Mutating a nanobody against a grass chalcone/stilbene synthase domain

Target sequence: MLIKDNIHQCLLHAFRSVGNMDPDWNDLFWAVHPGGRTILDNIEGKLELKPSKLAASRNVLREYGNMSGVTIAFVLDELRHRRENEVDEQHQPEWGVMLAFGPGITIETMVLHKPMIMIN

Starting nanobody sequence: QVQLVESGGGLVQAGGSLRLSCGASGTIFSIRSMGWYRQASGKQRELVASIFKEGDTLYADSVKGRFTISRDNAKNTVYLQMNSLKPEDTAVYYCKASRVSGDGYYKYWGQGTQVTVSS

The target was a chalcone/stilbene synthase C-terminal domain-containing protein from Poaceae. Its site comprised a helix bearing His8, Gln9, Leu12 and His13, an acidic stretch with Asp22, Asp24 and Asp27, and the segment from Lys46 to Ser52. Both chains are numbered sequentially, without an antibody scheme. All structures and outcomes here were computed, and none was measured. Each mutant was made from and compared with the reference, the best design so far.

The first mutant was p.Arg32Lys + p.Asp56Arg + p.Tyr59Glu. Binder Arg32 had rested against target Glu48, Asp56 had formed a salt bridge with target Lys46, and Tyr59 a backbone hydrogen bond with target Gln9. It was predicted to bind far worse and could not be placed reliably. Arginine facing Lys46 may have turned attraction into repulsion, though that mutation was not isolated.

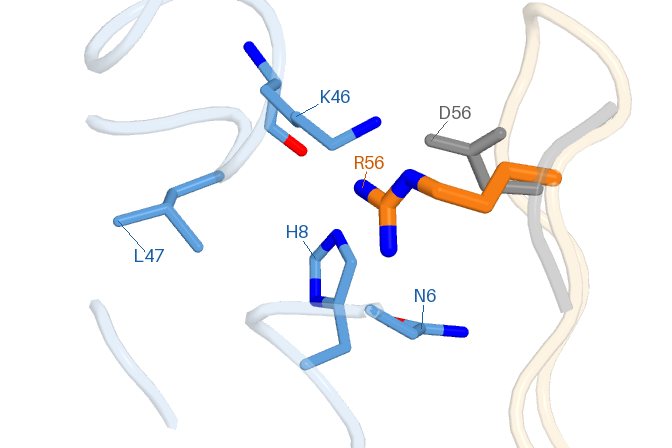
Binder p.Asp56Arg is laid onto the reference pose near target Asn6, His8, Lys46 and Leu47, with the old side chain gray, the new orange and target residues blue. Throughout, dashed lines are the polar contacts of just the one model drawn; the discussion ignores those that don't recur across predictions.

In p.Phe52Thr + p.Leu58Gln + p.Tyr105Arg, the phenylalanine had touched target His8 and Glu48, the leucine His8, Gln9 and Leu12, and the tyrosine Asp24 and Asn26. Predicted binding was far worse, with no dependable pose. Replacing three packing side chains with more polar ones probably cost too much buried surface.

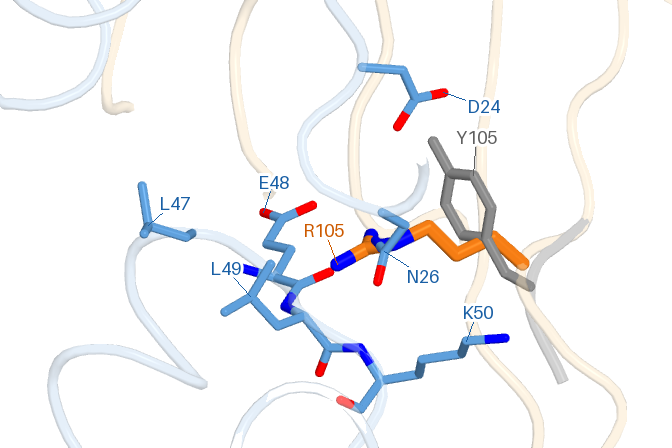
Binder p.Tyr105Arg is overlaid on the reference pose near target Asp24, Asn26 and Lys50.

Next came p.Thr57Ile + p.Gly102Pro + p.Asp103Glu. Binder Thr57 had made a backbone hydrogen bond to target Asn6, Gly102 had grazed target Pro51, and Asp103 had touched target Lys50 and hydrogen-bonded to Ser52. This mutant was predicted to bind much worse, and its placement was uncertain. A stiffer CDR3 loop or a longer acid could have disturbed the bonds to Ser52.

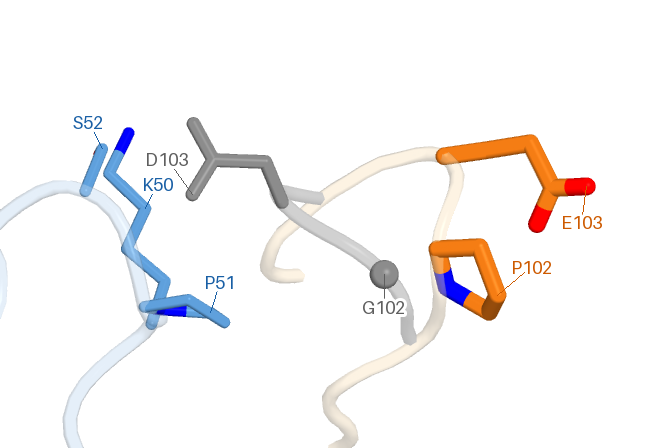
Binder p.Gly102Pro + p.Asp103Glu is overlaid on the reference pose beside target Lys50, Pro51 and Ser52.

The pair p.Phe29Ile + p.Phe52Asp changed a CDR1 residue without steady contacts and the CDR2 ring lying against target His8 and Glu48. It was predicted to bind about as well as the reference and was not kept. Binder Asp52 formed a salt bridge with target Lys46, and CDR3 gained contacts with target Glu48, perhaps offsetting lost backbone bonds to Glu48 and Asn6.

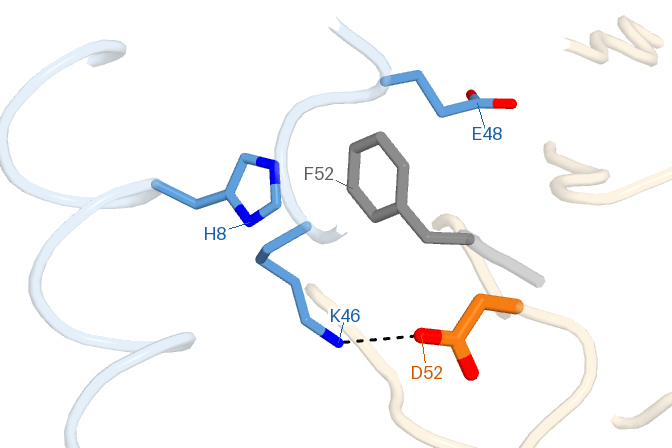
Binder p.Phe52Asp is shown with target His8, Lys46 and Glu48.

Within CDR3, p.Asp103Glu + p.Tyr105Arg replaced the hydrogen-bond partners of target Ser52 and Asp24. The prediction was for far worse binding, without a trustworthy pose. Arginine might seem suited to the acidic stretch, but fit may have mattered more than charge.

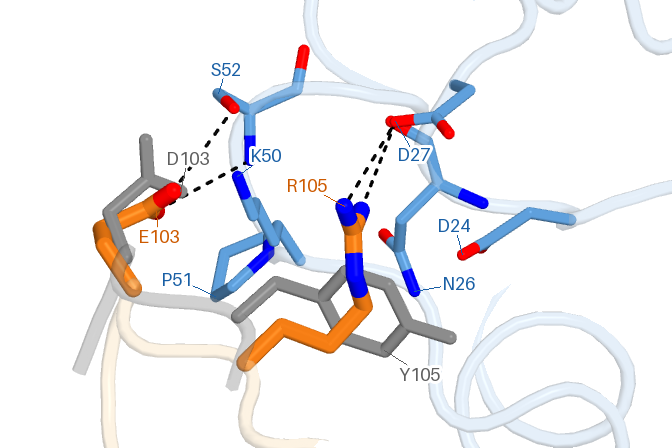
Binder p.Asp103Glu + p.Tyr105Arg is shown with target Asp24, Asn26, Lys50 and Ser52.

The mutant p.Ser33Tyr + p.Tyr59Lys altered residues that had made backbone hydrogen bonds to target Glu48 and Gln9, respectively. It was predicted to bind far worse, and no clear pose emerged. Backbone bonds still need the side chains to fit, and tyrosine may have crowded the space near Glu48.

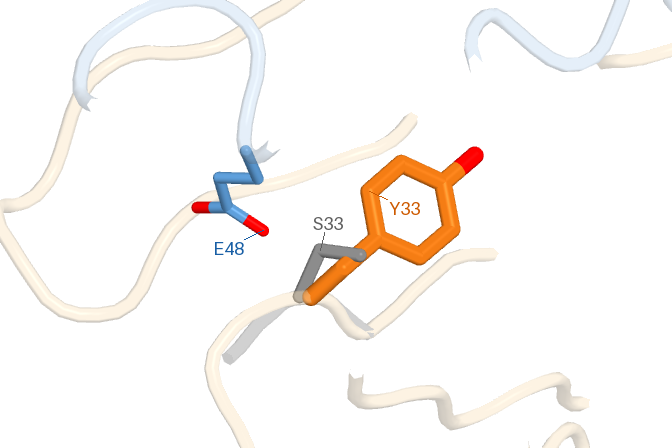
Binder p.Ser33Tyr is overlaid on the reference pose beside target Glu48.

With p.Phe52Trp + p.Leu58Phe, both hydrophobic CDR2 residues lying against the target's His8 helix grew larger. Binding was predicted to be worse. Binder Trp52 hydrogen-bonded to target His8 and Phe58 touched target Gln9, Leu12 and His13, but backbone bonds to target Glu48 and Gln9 disappeared. The added bulk may have displaced the binder's backbone.

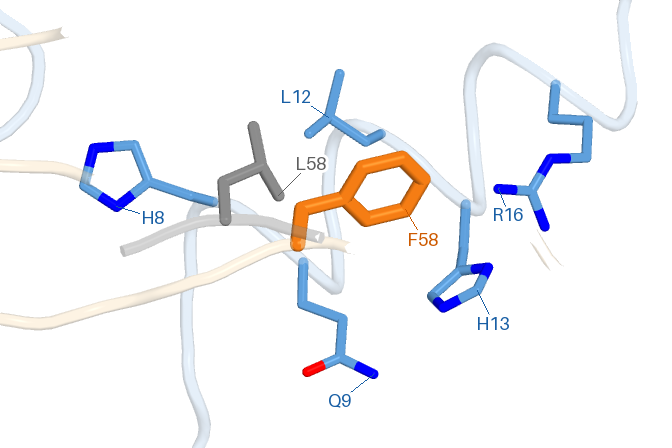
Binder p.Leu58Phe is shown with target His8, Gln9, Leu12, His13 and Arg16.

In p.Ile28Thr + p.Lys53Arg, the isoleucine had lacked steady contacts, while the lysine had made a backbone hydrogen bond to target Glu48. This mutant was predicted to bind better and became the reference. Binder Arg53 kept that bond, Thr28 remained out of contact, and framework Tyr37 gained a hydrogen bond to target Asp22. Arginine may have suited the nearby glutamate, but the contacts did not reveal which mutation helped.

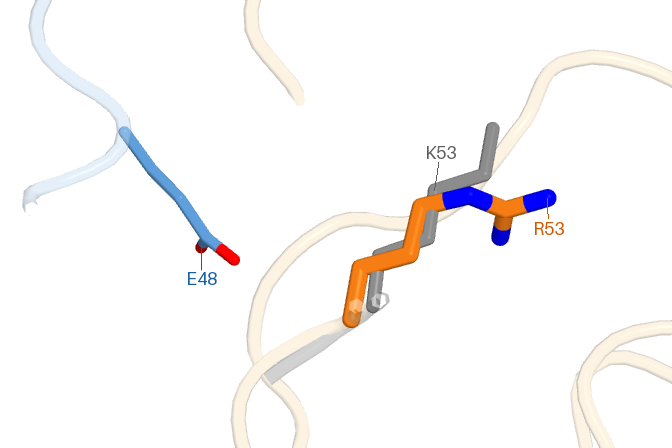
Binder p.Lys53Arg is shown with target Glu48.

Then p.Asp56Gln + p.Leu58His + p.Val100Glu changed the salt-bridge partner of target Lys46, the leucine on the target helix, and a valine against target Lys50. It was predicted to bind much worse and lacked a reliable pose. Losing a charge pair along with hydrophobic packing was a plausible cause.

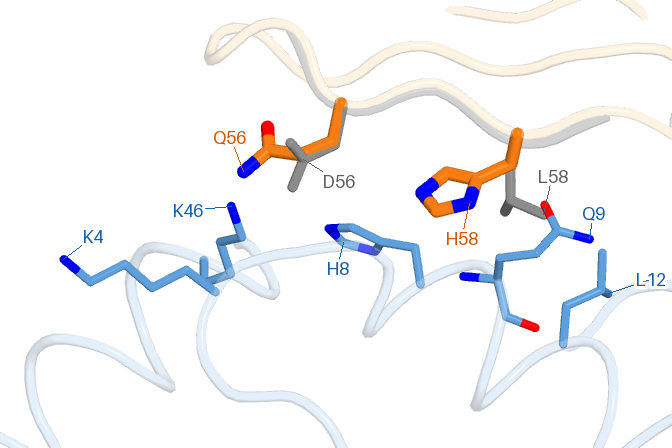
Binder p.Asp56Gln + p.Leu58His is overlaid on the reference pose near target His8, Gln9, Leu12 and Lys46.

The mutations p.Asp103Gly + p.Lys107Tyr replaced the aspartate bonded to target Ser52 and a lysine paired with target Asp24. Far worse binding was predicted, with the placement unresolved. CDR3 had probably lost polar anchors on two separate parts of the site.

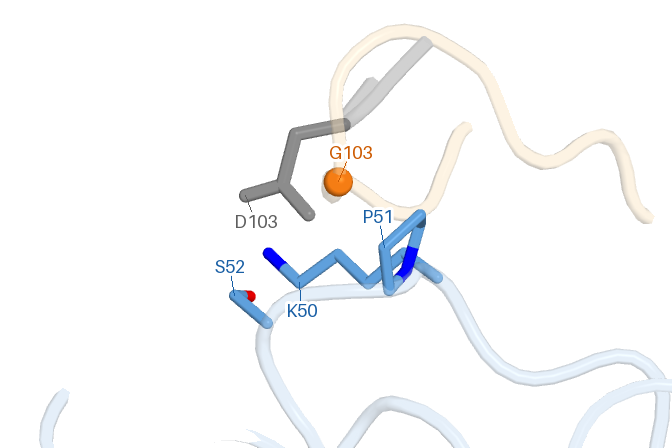
Binder p.Asp103Gly is overlaid on the reference pose beside target Lys50, Pro51 and Ser52.

In p.Arg32Tyr + p.Ser33Arg + p.Phe52Trp, each old residue had contacted target Glu48, and the phenylalanine also His8. The mutant was predicted to bind far worse and had no convincing pose. Binder Trp52 had allowed a pose earlier, so crowding from the CDR1 mutations may have contributed.

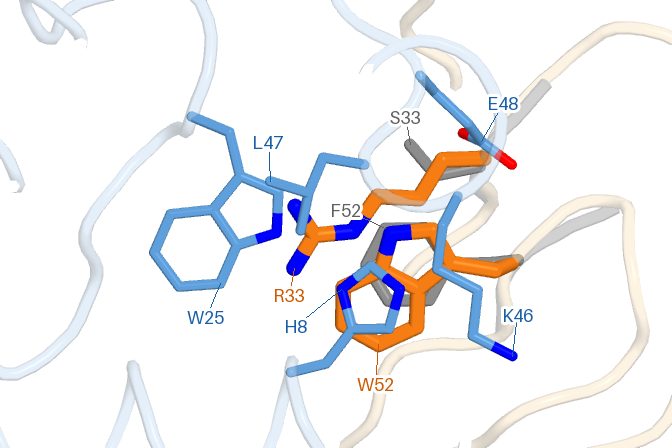
Binder p.Ser33Arg + p.Phe52Trp is overlaid on the reference pose near target His8, Trp25, Lys46 and Glu48.

Neither residue replaced in p.Phe29Ile + p.Gly104Arg had steadily touched the target. Predicted to bind better, this mutant became the reference. Binder Arg104 only brushed target Lys50, Ile29 made no steady contact, and Tyr37 lost its hydrogen bond to target Asp22. These contacts did not explain the gain.

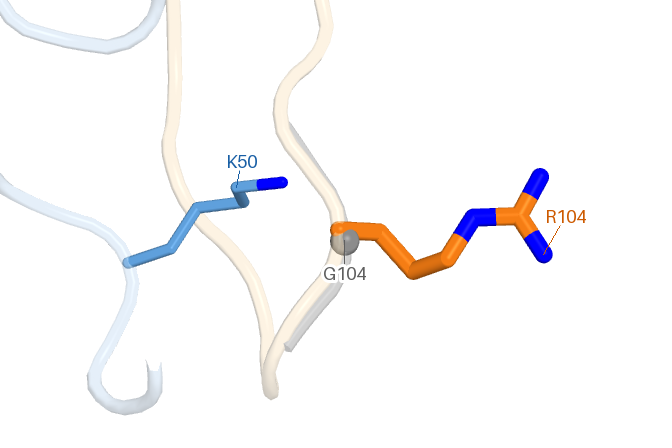
Binder p.Gly104Arg is shown with target Lys50.

The pair p.Asp56Pro + p.Asp103Lys removed the acids that had engaged target Lys46 and target Lys50 and Ser52, respectively. It was predicted to bind far worse, leaving the pose uncertain. Proline could not supply the salt bridge, and the new lysine may have been repelled by target Lys50.

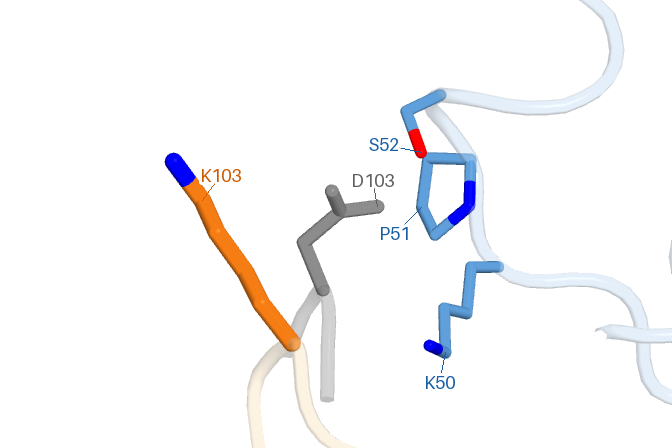
Binder p.Asp103Lys is shown with target Lys50, Pro51 and Ser52.

The mutant p.Arg32His + p.Glu54Asn + p.Arg99Ile changed one residue in each CDR, none in steady contact with the target in this reference. It was predicted to bind better, and all three mutations were carried forward. The new residues made no steady contacts either, but binder Arg53 now packed against target Glu48, suggesting an indirect effect on loop shape.

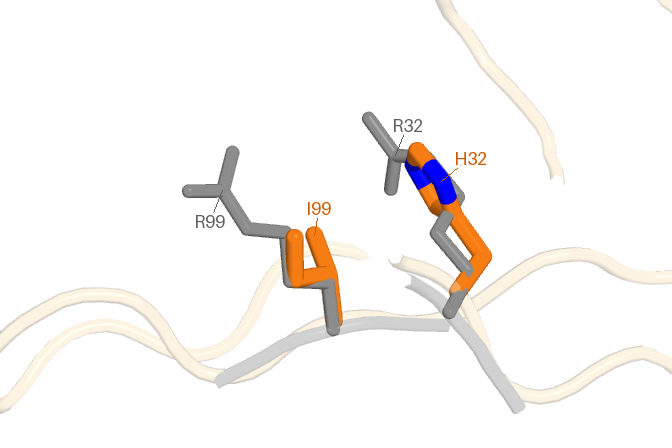
Binder p.Arg32His + p.Arg99Ile is shown, with no target residue close enough to draw.

In p.His32Tyr + p.Arg53Lys + p.Ile99Arg, only the old arginine had held the target, through packing and a backbone bond at Glu48. Predicted binding was worse. Binder Lys53 scarcely reached target Glu48, Phe52 lost contact with it, and binder Leu47 lost backbone bonds to target Arg16 and Met21. This fitted a preference for arginine at binder position 53, although that position never changed alone.

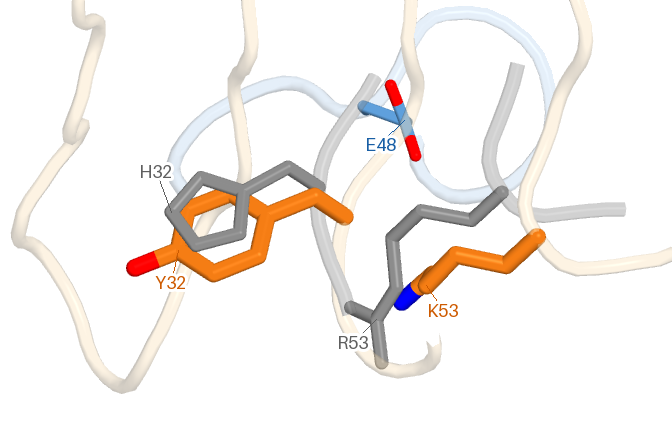
Binder p.His32Tyr + p.Arg53Lys is shown with target Glu48.

For p.Phe52Tyr + p.Lys96Tyr + p.Asp103Asn, the old contacts were packing against target His8 and Glu48, a salt bridge to Asp24, and hydrogen bonds to Ser52, respectively. The mutant was predicted to bind worse. Binder Tyr52 kept its packing and added a hydrogen bond to target His8, Asn103 preserved the bonds to target Ser52, and Tyr96 made no steady contact. The missing salt bridge was the likeliest cost.

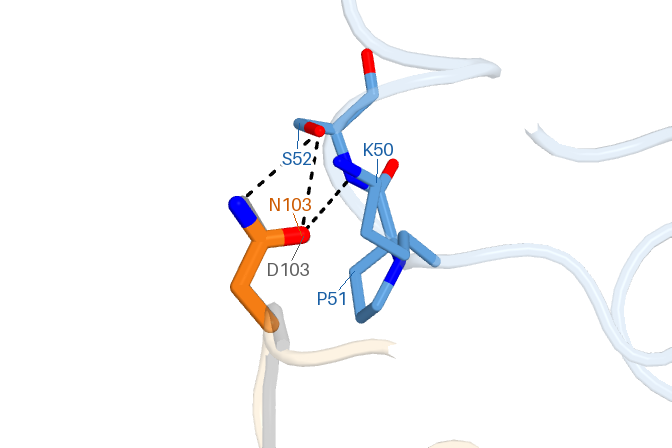
Binder p.Asp103Asn is shown with target Lys50, Pro51 and Ser52.

The mutations p.Phe52Gln + p.Leu58His + p.Tyr105Arg replaced the hydrophobic pair on the target's His8 helix and the tyrosine against target Asp24, Asn26 and Lys50. This mutant was predicted to bind far worse and could not be positioned with confidence. Lost aromatic and aliphatic packing was again a likely reason.

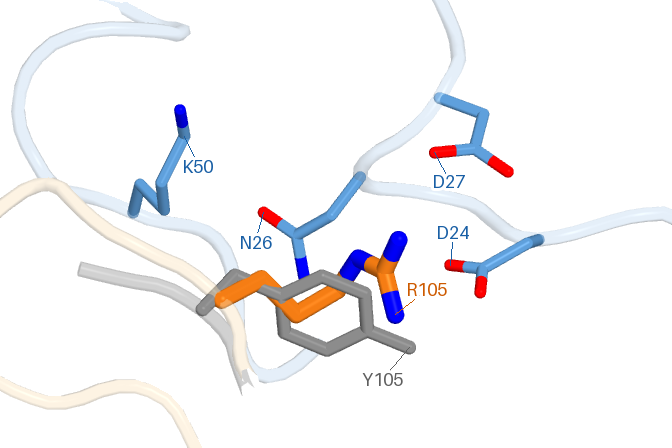
Binder p.Tyr105Arg is overlaid on the reference pose near target Asp24, Asn26, Asp27 and Lys50.

The best design overall carried p.Ile28Thr + p.Phe29Ile + p.Arg32His + p.Lys53Arg + p.Glu54Asn + p.Arg99Ile + p.Gly104Arg. It was predicted to bind far better than the starting nanobody, with a confidently modelled interface.

Final sequence: QVQLVESGGGLVQAGGSLRLSCGASGTTISIHSMGWYRQASGKQRELVASIFRNGDTLYADSVKGRFTISRDNAKNTVYLQMNSLKPEDTAVYYCKASIVSGDRYYKYWGQGTQVTVSS

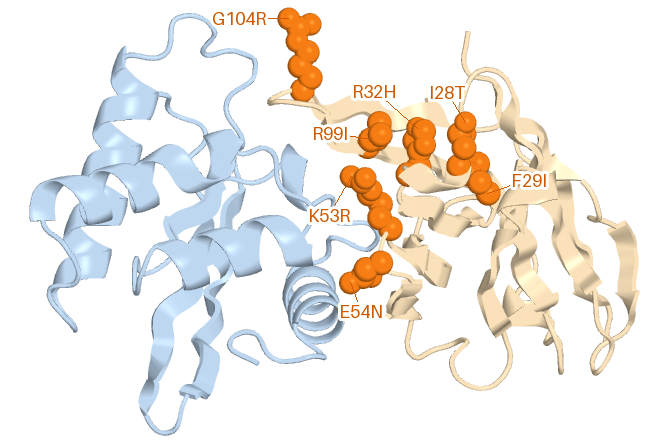
The final complex shows the target in pale blue, the binder in pale orange, and side chains differing from the start as orange spheres.

The predictions favored moderately sized hydrophobic side chains, binder Phe52 and Leu58, against the target helix, surrounded by matched charges. Binder Asp56 paired with target Lys46, binder Lys96 and Lys107 with target Asp24, and framework Arg45 and Glu46 with target Asp22 and Arg16. They also favored binder Arg53 at target Glu48, the ring of binder Tyr105 over target Asp24 and Asn26, and a short hydrogen-bonding side chain at binder position 103 for target Ser52.

They disfavored extra bulk at binder position 33, enlarging 52 and 58 together, polar residues at 58, arginine at 105, and broken salt bridges. Because mutations always came in groups, these preferences remained inferences. Predicted gains came from preserving the central contacts while changing mostly the loop residues around them.